# Varying a nanobody against a YCII-related domain-containing protein

The target was a YCII-related domain-containing protein from Actinomycetes.

Target sequence: MPFYLVRYAYTGDPAGRDAHRPEHKTYLAAAADRGLILGSGPFAAGEDPGAAMIYDAADRQDVVDVVEGDPFRKHGYVASYDITEWIPIVGPWAVAAVGGKS

Starting nanobody sequence: QVQLQESGGGLVQAGGSLRLSCAVSGSDIIIISAGWYRQAPGKQREFVASILSSGKTSYRDSVKGRFTISRDNAKNTVYLQMNSLKPEDTAVYYCNAAIAYRSNPNTVRDYWGQGTQVTVSS

Here is the predicted structure of the unmutated complex.
Amino acid sequence: MPFYLVRYAYTGDPAGRDAHRPEHKTYLAAAADRGLILGSGPFAAGEDPGAAMIYDAADRQDVVDVVEGDPFRKHGYVASYDITEWIPIVGPWAVAAVGGKS
Amino acid sequence: QVQLQESGGGLVQAGGSLRLSCAVSGSDIIIISAGWYRQAPGKQREFVASILSSGKTSYRDSVKGRFTISRDNAKNTVYLQMNSLKPEDTAVYYCNAAIAYRSNPNTVRDYWGQGTQVTVSS
């Protein structure tokens, strides 16, 4: 039931990311099909290179395991990432969380 | 500061074995995951093996059954046992670790060693 906000900061190797982007997308899509990832996407052009994901996972370790299996992590394109437990209070994810009540 | 120091590289004949070690130093750190990568001259760096804090391992297909990654959390050390070495395994091998400080466990940073040369002669 806990939600986690994950943010990637990418390295300065966009050619490497482009080369492995199909594998990366397939990996994240599989996690989304399992209900682990509710949303994922890169930051817009002009922002520092990175991505954000929202997880619905049993615990923090499940999030770590998915992140560390990501082709972008395994090939060294993610310089750092943050994992923050996040409590959706408003919006459709508050409904999905069931525990979004105050 | 976190530092990764590889050791155990060298020259070995084909069919031989080497064990690489990666000592991770730093105060109050948690090793979230660790791995080994290699880079041959004129080639891109490639993934070799990884081990998660859960103990789950992954290997490049060409090394499965020959290489074994392990970690000793008490010593903050990561190992790569390389058996049945082939000339194609010749490369600089880099240790990698995803590390958080206990004071800020939400942020995980990627660290790299300086590399150790492995040369397999025929």

All structures and changes in binding described here were predicted, not measured.

1. The first swap, D110E, lengthened an acidic side chain in the nanobody's CDR3 loop. D110 formed a salt bridge with target R73 and lay against target A79, sharing a backbone hydrogen bond with it. Predicted binding was essentially unchanged, so the starting sequence remained the current lead. Glutamate kept these contacts and also reached target G76, suggesting that the extra length was tolerated but added little.

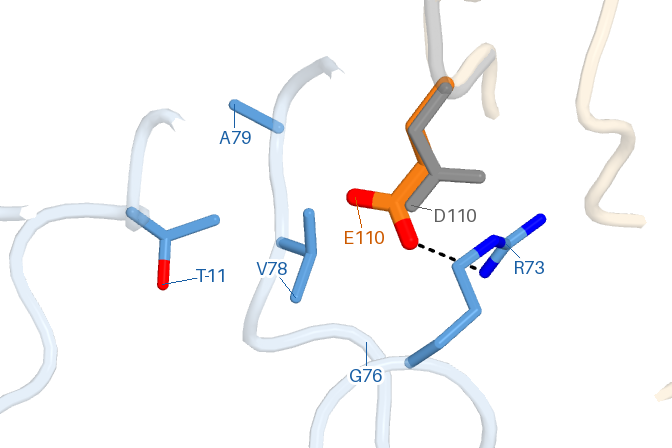
D110E beside target R73, G76 and A79, with the old side chain in gray, the new one in orange and target residues in blue. Only one of the repeated predictions is pictured each time, with dashes for its possible hydrogen bonds; the discussion ignores those that don't recur across predictions.

2. D110M replaced the same aspartate, the partner of target R73, with an uncharged side chain. The modelled interface improved, and this design became the current lead. M110 kept the backbone bond and rested against target R73, V78, A79 and Y81, while nanobody S33 gained a hydrogen bond to R73. Broader nonpolar contact probably outweighed the lost salt bridge.

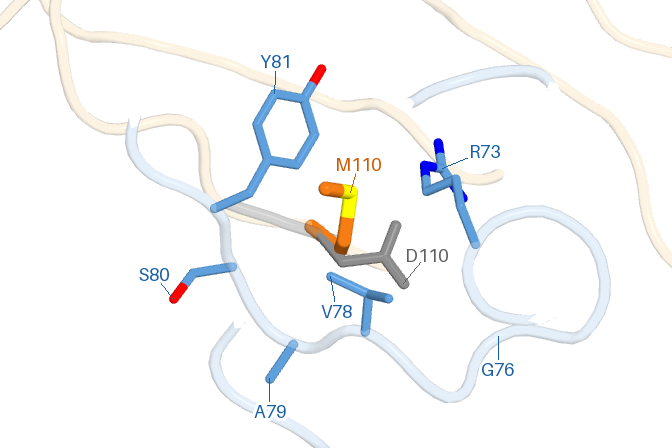
D110M among target R73, V78, A79 and Y81.

3. With M110 carried forward, A98M enlarged a CDR3 alanine that only grazed target E68 and R73. The calculation strongly disfavored the design. No reliable binding arrangement emerged, so there were no contacts to explain why methionine fared poorly in this sequence.

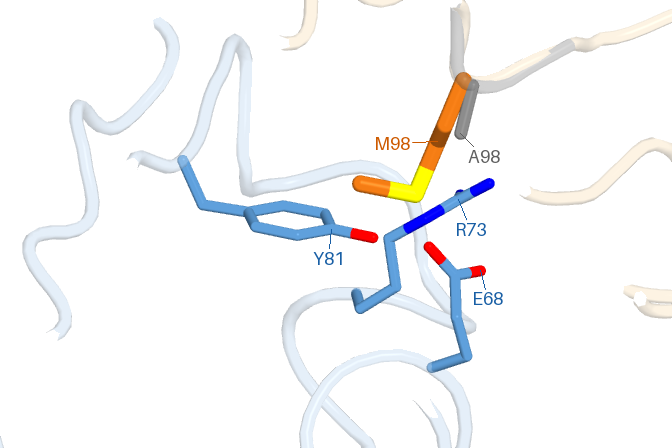
A98M laid onto the earlier design's pose, near target E68, R73 and Y81.

4. A98R placed a positive charge where the alanine brushed target E68 and R73. This design came out behind in the prediction. R98 formed a salt bridge with E68 but also pressed against the positively charged R73, which lost its hydrogen bonds to nanobody S33 and N96. Repulsion and the disturbance of neighboring contacts may have cost more than the bridge supplied.

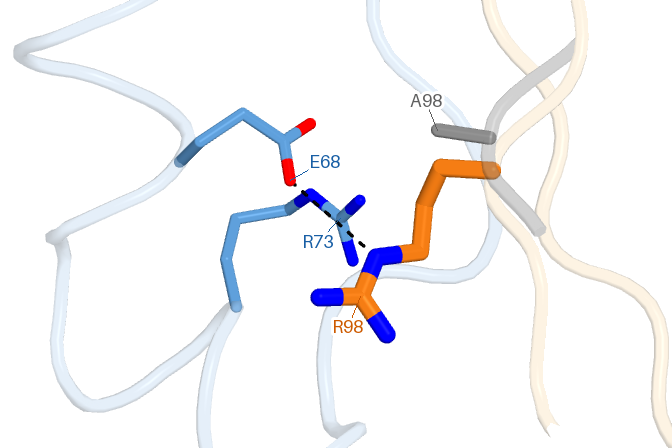
A98R with target E68 and R73.

5. In CDR1, S33L exchanged a serine that hydrogen-bonded to target E68 and R73 for leucine. The result was a much poorer predicted binder, which could not be placed on the target with confidence. Leucine is bulkier and has no hydroxyl, so it probably suited these charged neighbors badly.

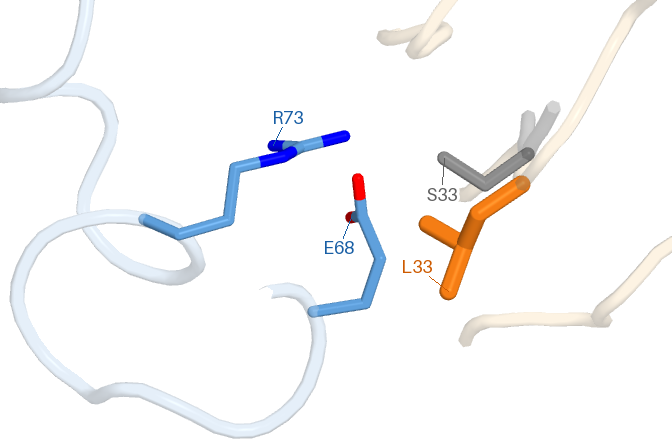
S33L with target E68 and R73.

6. A98L put a branched, nonpolar side chain in place of the alanine at the fringe of target E68 and R73. The swap was computed to be highly unfavorable. Without a dependable model of the complex, the cause remained unclear.

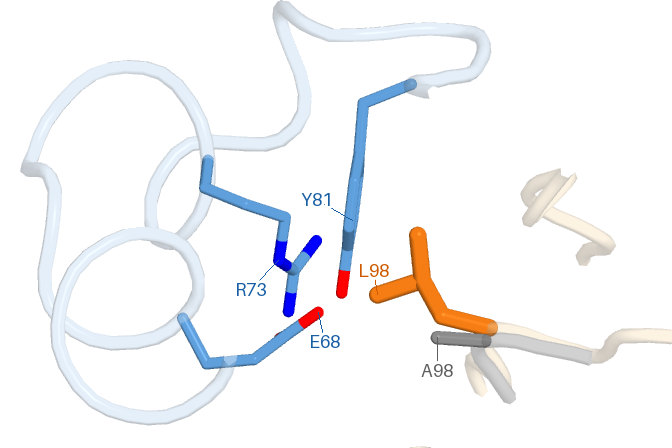
A98L near target E68, R73 and Y81.

7. N106Y introduced an aromatic ring into CDR3. The asparagine hydrogen-bonded to target R60 and met target I83 through both packing and a backbone hydrogen bond. The modelled interface deteriorated. Y106 retained only the backbone bond, suggesting that the asparagine's other contacts had been useful.

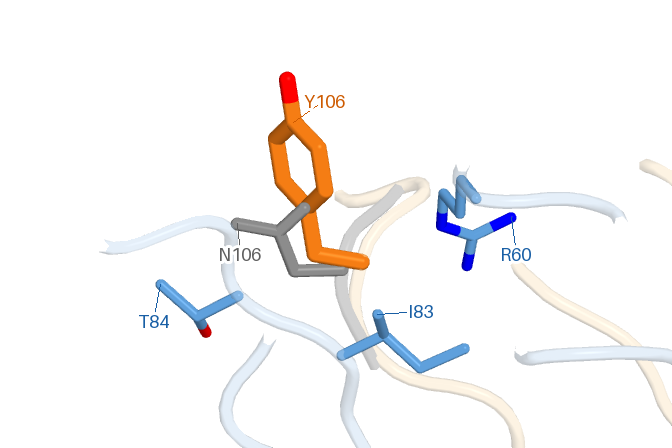
N106Y beside target R60, I83 and T84.

8. L52Y altered a CDR2 leucine that lay against target D65 and E68. The calculation disfavored the swap. Tyrosine touched the same residues, so the contacts did not account for the difference, although a rigid ring may have been harder to accommodate.

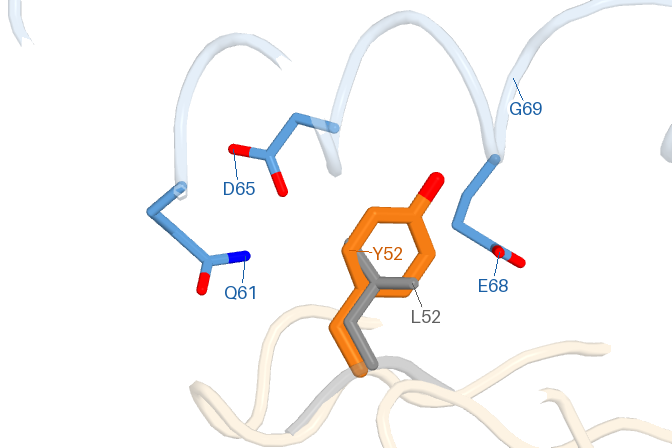
L52Y near target Q61, D65 and E68.

9. R109K exchanged one positive side chain for another at a CDR3 position resting on target S80. The design came out level in the prediction and was not carried forward. Lysine preserved the contact, which apparently did not depend on arginine's guanidinium group.

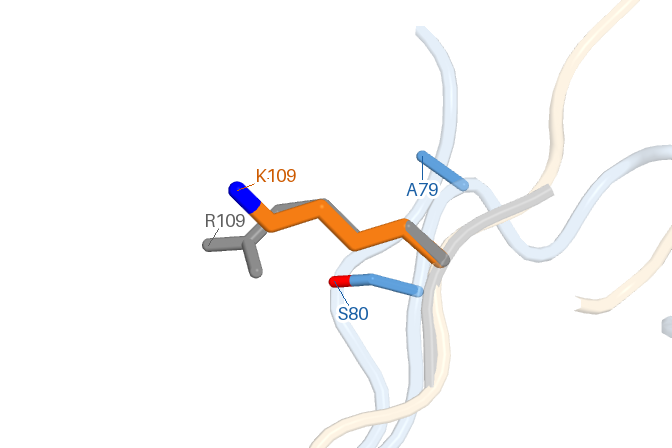
R109K beside target A79 and S80.

10. L52G removed the side chain that touched target D65 and E68. Predicted binding hardly moved, and the current lead stayed in place. Glycine made no consistent target contact; elsewhere, nanobody S58 gained a hydrogen bond to target K74 and nanobody N106 lost its packing against target I83. Either the leucine contributed little or the changes offset one another.

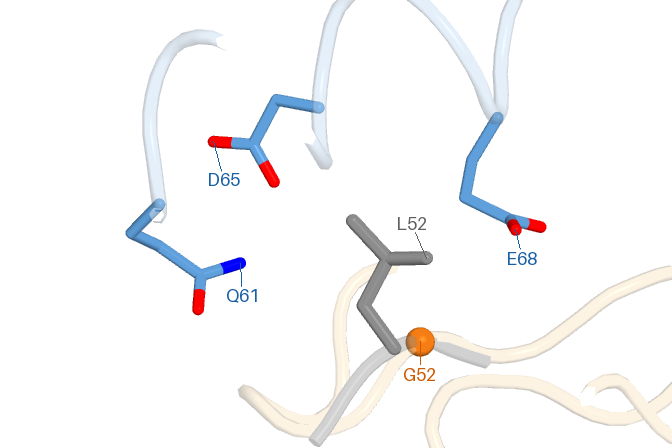
L52G near target Q61, D65 and E68.

11. S58D added a negative charge in CDR2, where the serine made only glancing contact with target K74. The calculation favored this design, making S58D/D110M the current lead. D58 formed a salt bridge with K74, and turning a marginal contact into a pair of opposite charges was the likely source of the gain.

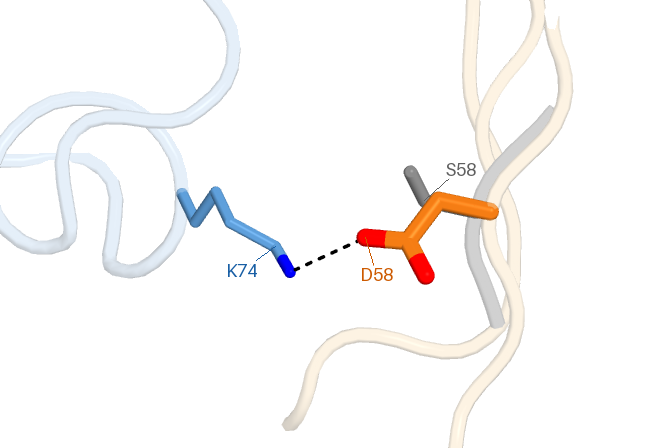
S58D with target K74.

12. L52R was made in the new lead, where the leucine rested on target E68. The modelled interface was no better or worse, and leucine was retained. R52 still touched E68 and engaged target D65 through a salt bridge and a hydrogen bond to its backbone. The cost of ordering a flexible arginine and stripping away its water may have cancelled these gains.

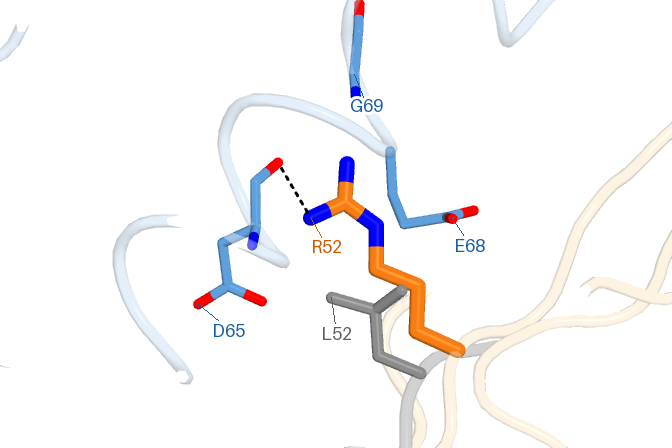
L52R beside target D65, E68 and G69.

13. L52E gave the same position, next to target E68, a negative charge. The design came out far behind in the prediction. The nanobody adopted a different pose, with E52 only skimming target A29. Repulsion from the acidic target residues D65 and E68 plausibly destabilized the original arrangement.

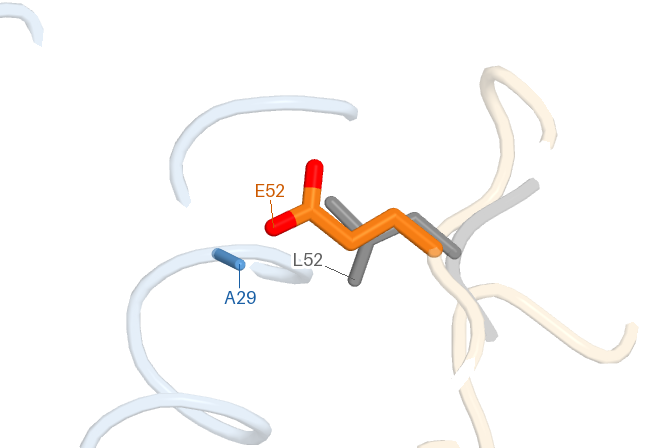
L52E near target A29, with the old binder laid onto the new pose.

14. S33L was repeated with D58 present, in a lead whose S33 touched target E68 and hydrogen-bonded to it. Once more the swap was strongly disfavored by the calculation, and no trustworthy pose was found. The agreement between the two backgrounds supported a need for a small polar residue here.

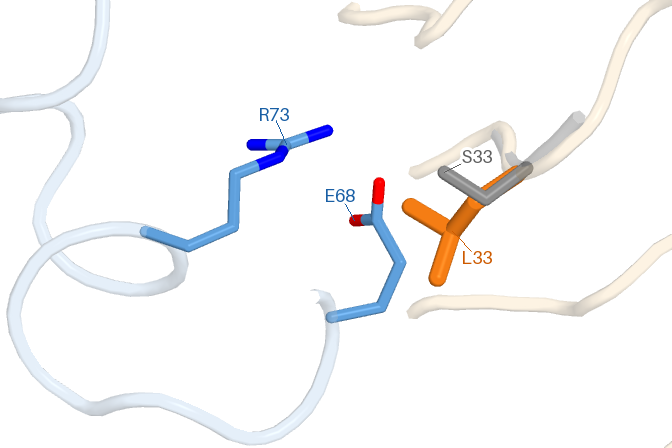
S33L in the S58D/D110M background, with target E68 and R73.

15. A98M was also repeated with D58 present, replacing an alanine that still scarcely reached target E68 and R73. This time it gave a better predicted binder, and S58D/A98M/D110M became the current lead. M98 settled against target R73 and Y81, while nanobody M110 gave up R73 and gained contact with target G76. The flexible methionine probably filled space that alanine had left open. Only S58D distinguished this sequence from design 3, so the effect of A98M depended on it. The salt bridge at position 58 may have anchored the pose enough for the larger side chain to fit, though the contacts did not establish this.

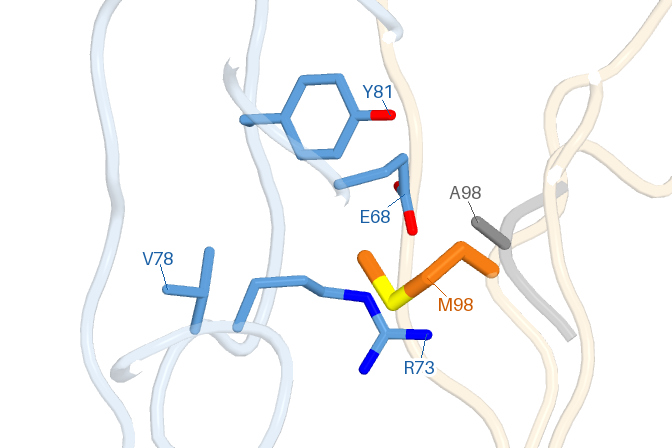
A98M among target E68, R73, V78 and Y81.

16. In that lead, N106R replaced the asparagine bonded to target R60 and I83 with a long, positive side chain. The swap was computed to be very unfavorable, and the nanobody's placement became uncertain. Repulsion from R60 was possible, but the setback with neutral tyrosine suggested that bulk or the loss of asparagine's hydrogen bond also mattered.

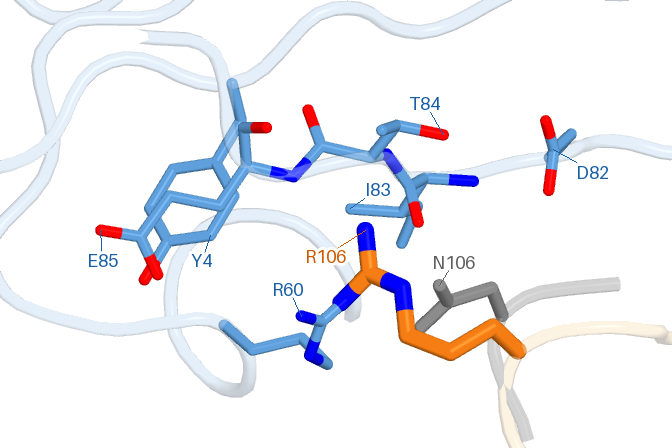
N106R laid onto the earlier design's pose, near target R60, D82, I83 and E85.

17. S54R changed a CDR2 serine that had no persistent contact with the target. The calculation was indifferent, and the current lead was kept. R54 reached target Q61 and formed a salt bridge with target D65, while nanobody S33 lost its packing against target E68. As in design 12, pairing a charge with D65 seemed to offer little net benefit.

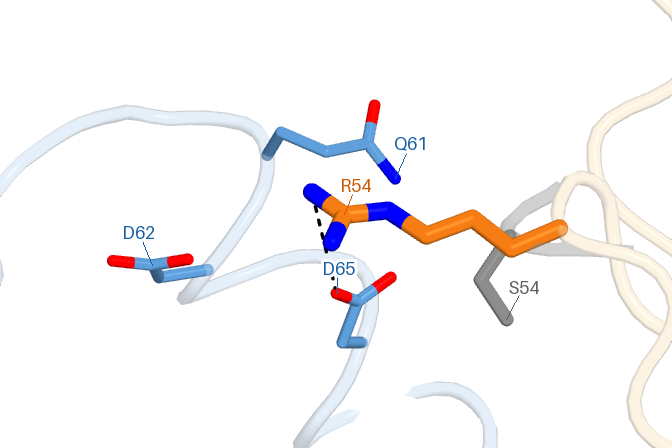
S54R beside target Q61, D62 and D65.

18. L52R was revisited with M98 present, again replacing a leucine that leaned on target E68. Predicted binding stayed about the same, and the swap was not adopted. Arginine kept that contact and hydrogen-bonded to the backbone of target D65, now without a salt bridge, while nanobody S33 lost its packing against E68. The gain and loss may have balanced.

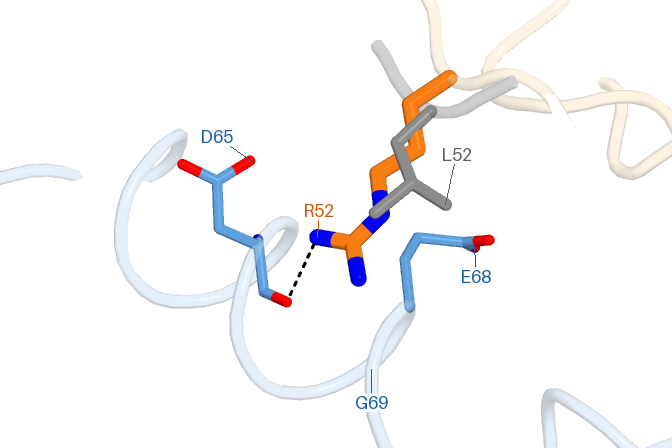
L52R in the S58D/A98M/D110M background, with target D65, E68 and G69.

19. N106F substituted a nonpolar ring for the asparagine that engaged target R60 and I83. The modelled interface deteriorated sharply. The nanobody moved to another pose, in which F106 lay against target L36, D62 and V66. A phenylalanine side chain cannot accept the hydrogen bond from R60, and this loss, or the added bulk, probably undermined the original arrangement.

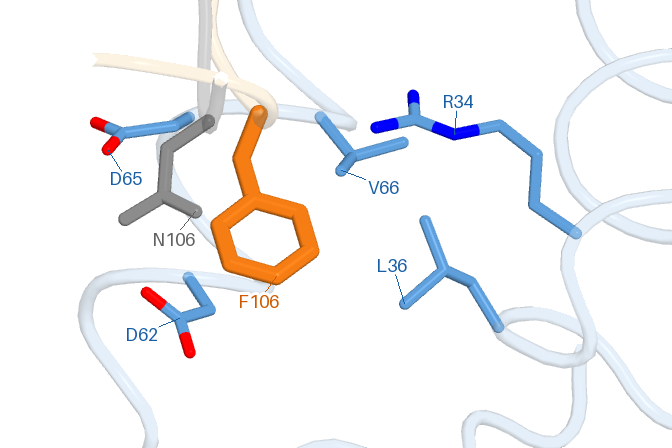
N106F near target L36, D62 and V66, with the old binder laid onto the new pose.

The best design overall was S58D/A98M/D110M. It came out far ahead of the starting nanobody in the prediction, and its interface was modelled with confidence.

Final nanobody sequence: QVQLQESGGGLVQAGGSLRLSCAVSGSDIIIISAGWYRQAPGKQREFVASILSSGKTDYRDSVKGRFTISRDNAKNTVYLQMNSLKPEDTAVYYCNAMIAYRSNPNTVRMYWGQGTQVTVSS

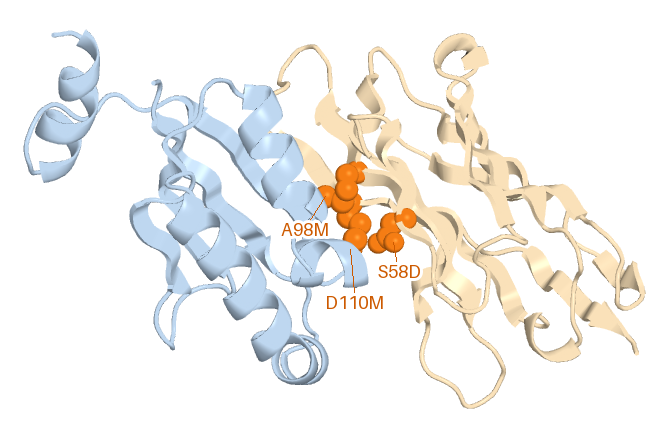
The whole final complex, with the target in pale blue, the nanobody in pale orange and the side chains that differ from the start as orange spheres.

Against this target, the predictions favored a binder whose CDR3 ran alongside a target strand, with backbone hydrogen bonds from nanobody positions 106, 108 and 110 to target I83, Y81 and A79, respectively. At 106 they preferred asparagine, which also bonded to target R60, over every larger residue tried. At 110 they preferred flexible, nonpolar methionine to an acidic side chain, even at the price of a salt bridge. Methionine was also favored at 98, against target R73 and Y81, but only with nanobody D58 present.

Outside CDR3, the calculation favored aspartate at 58 to pair with target K74, a residue also contacted by nanobody framework residues Y37 and F47. It favored a small polar serine at 33, facing target E68 and R73. Nanobody positions 52, 54 and 109 allowed some variation without predicted gain, even when a salt bridge to target D65 was added.

The swaps to avoid, according to the predictions, were leucine at 33, an aromatic residue or arginine at 106, and glutamate or tyrosine at 52. Leucine and arginine at 98 were also disfavored, although neither was tried together with D58.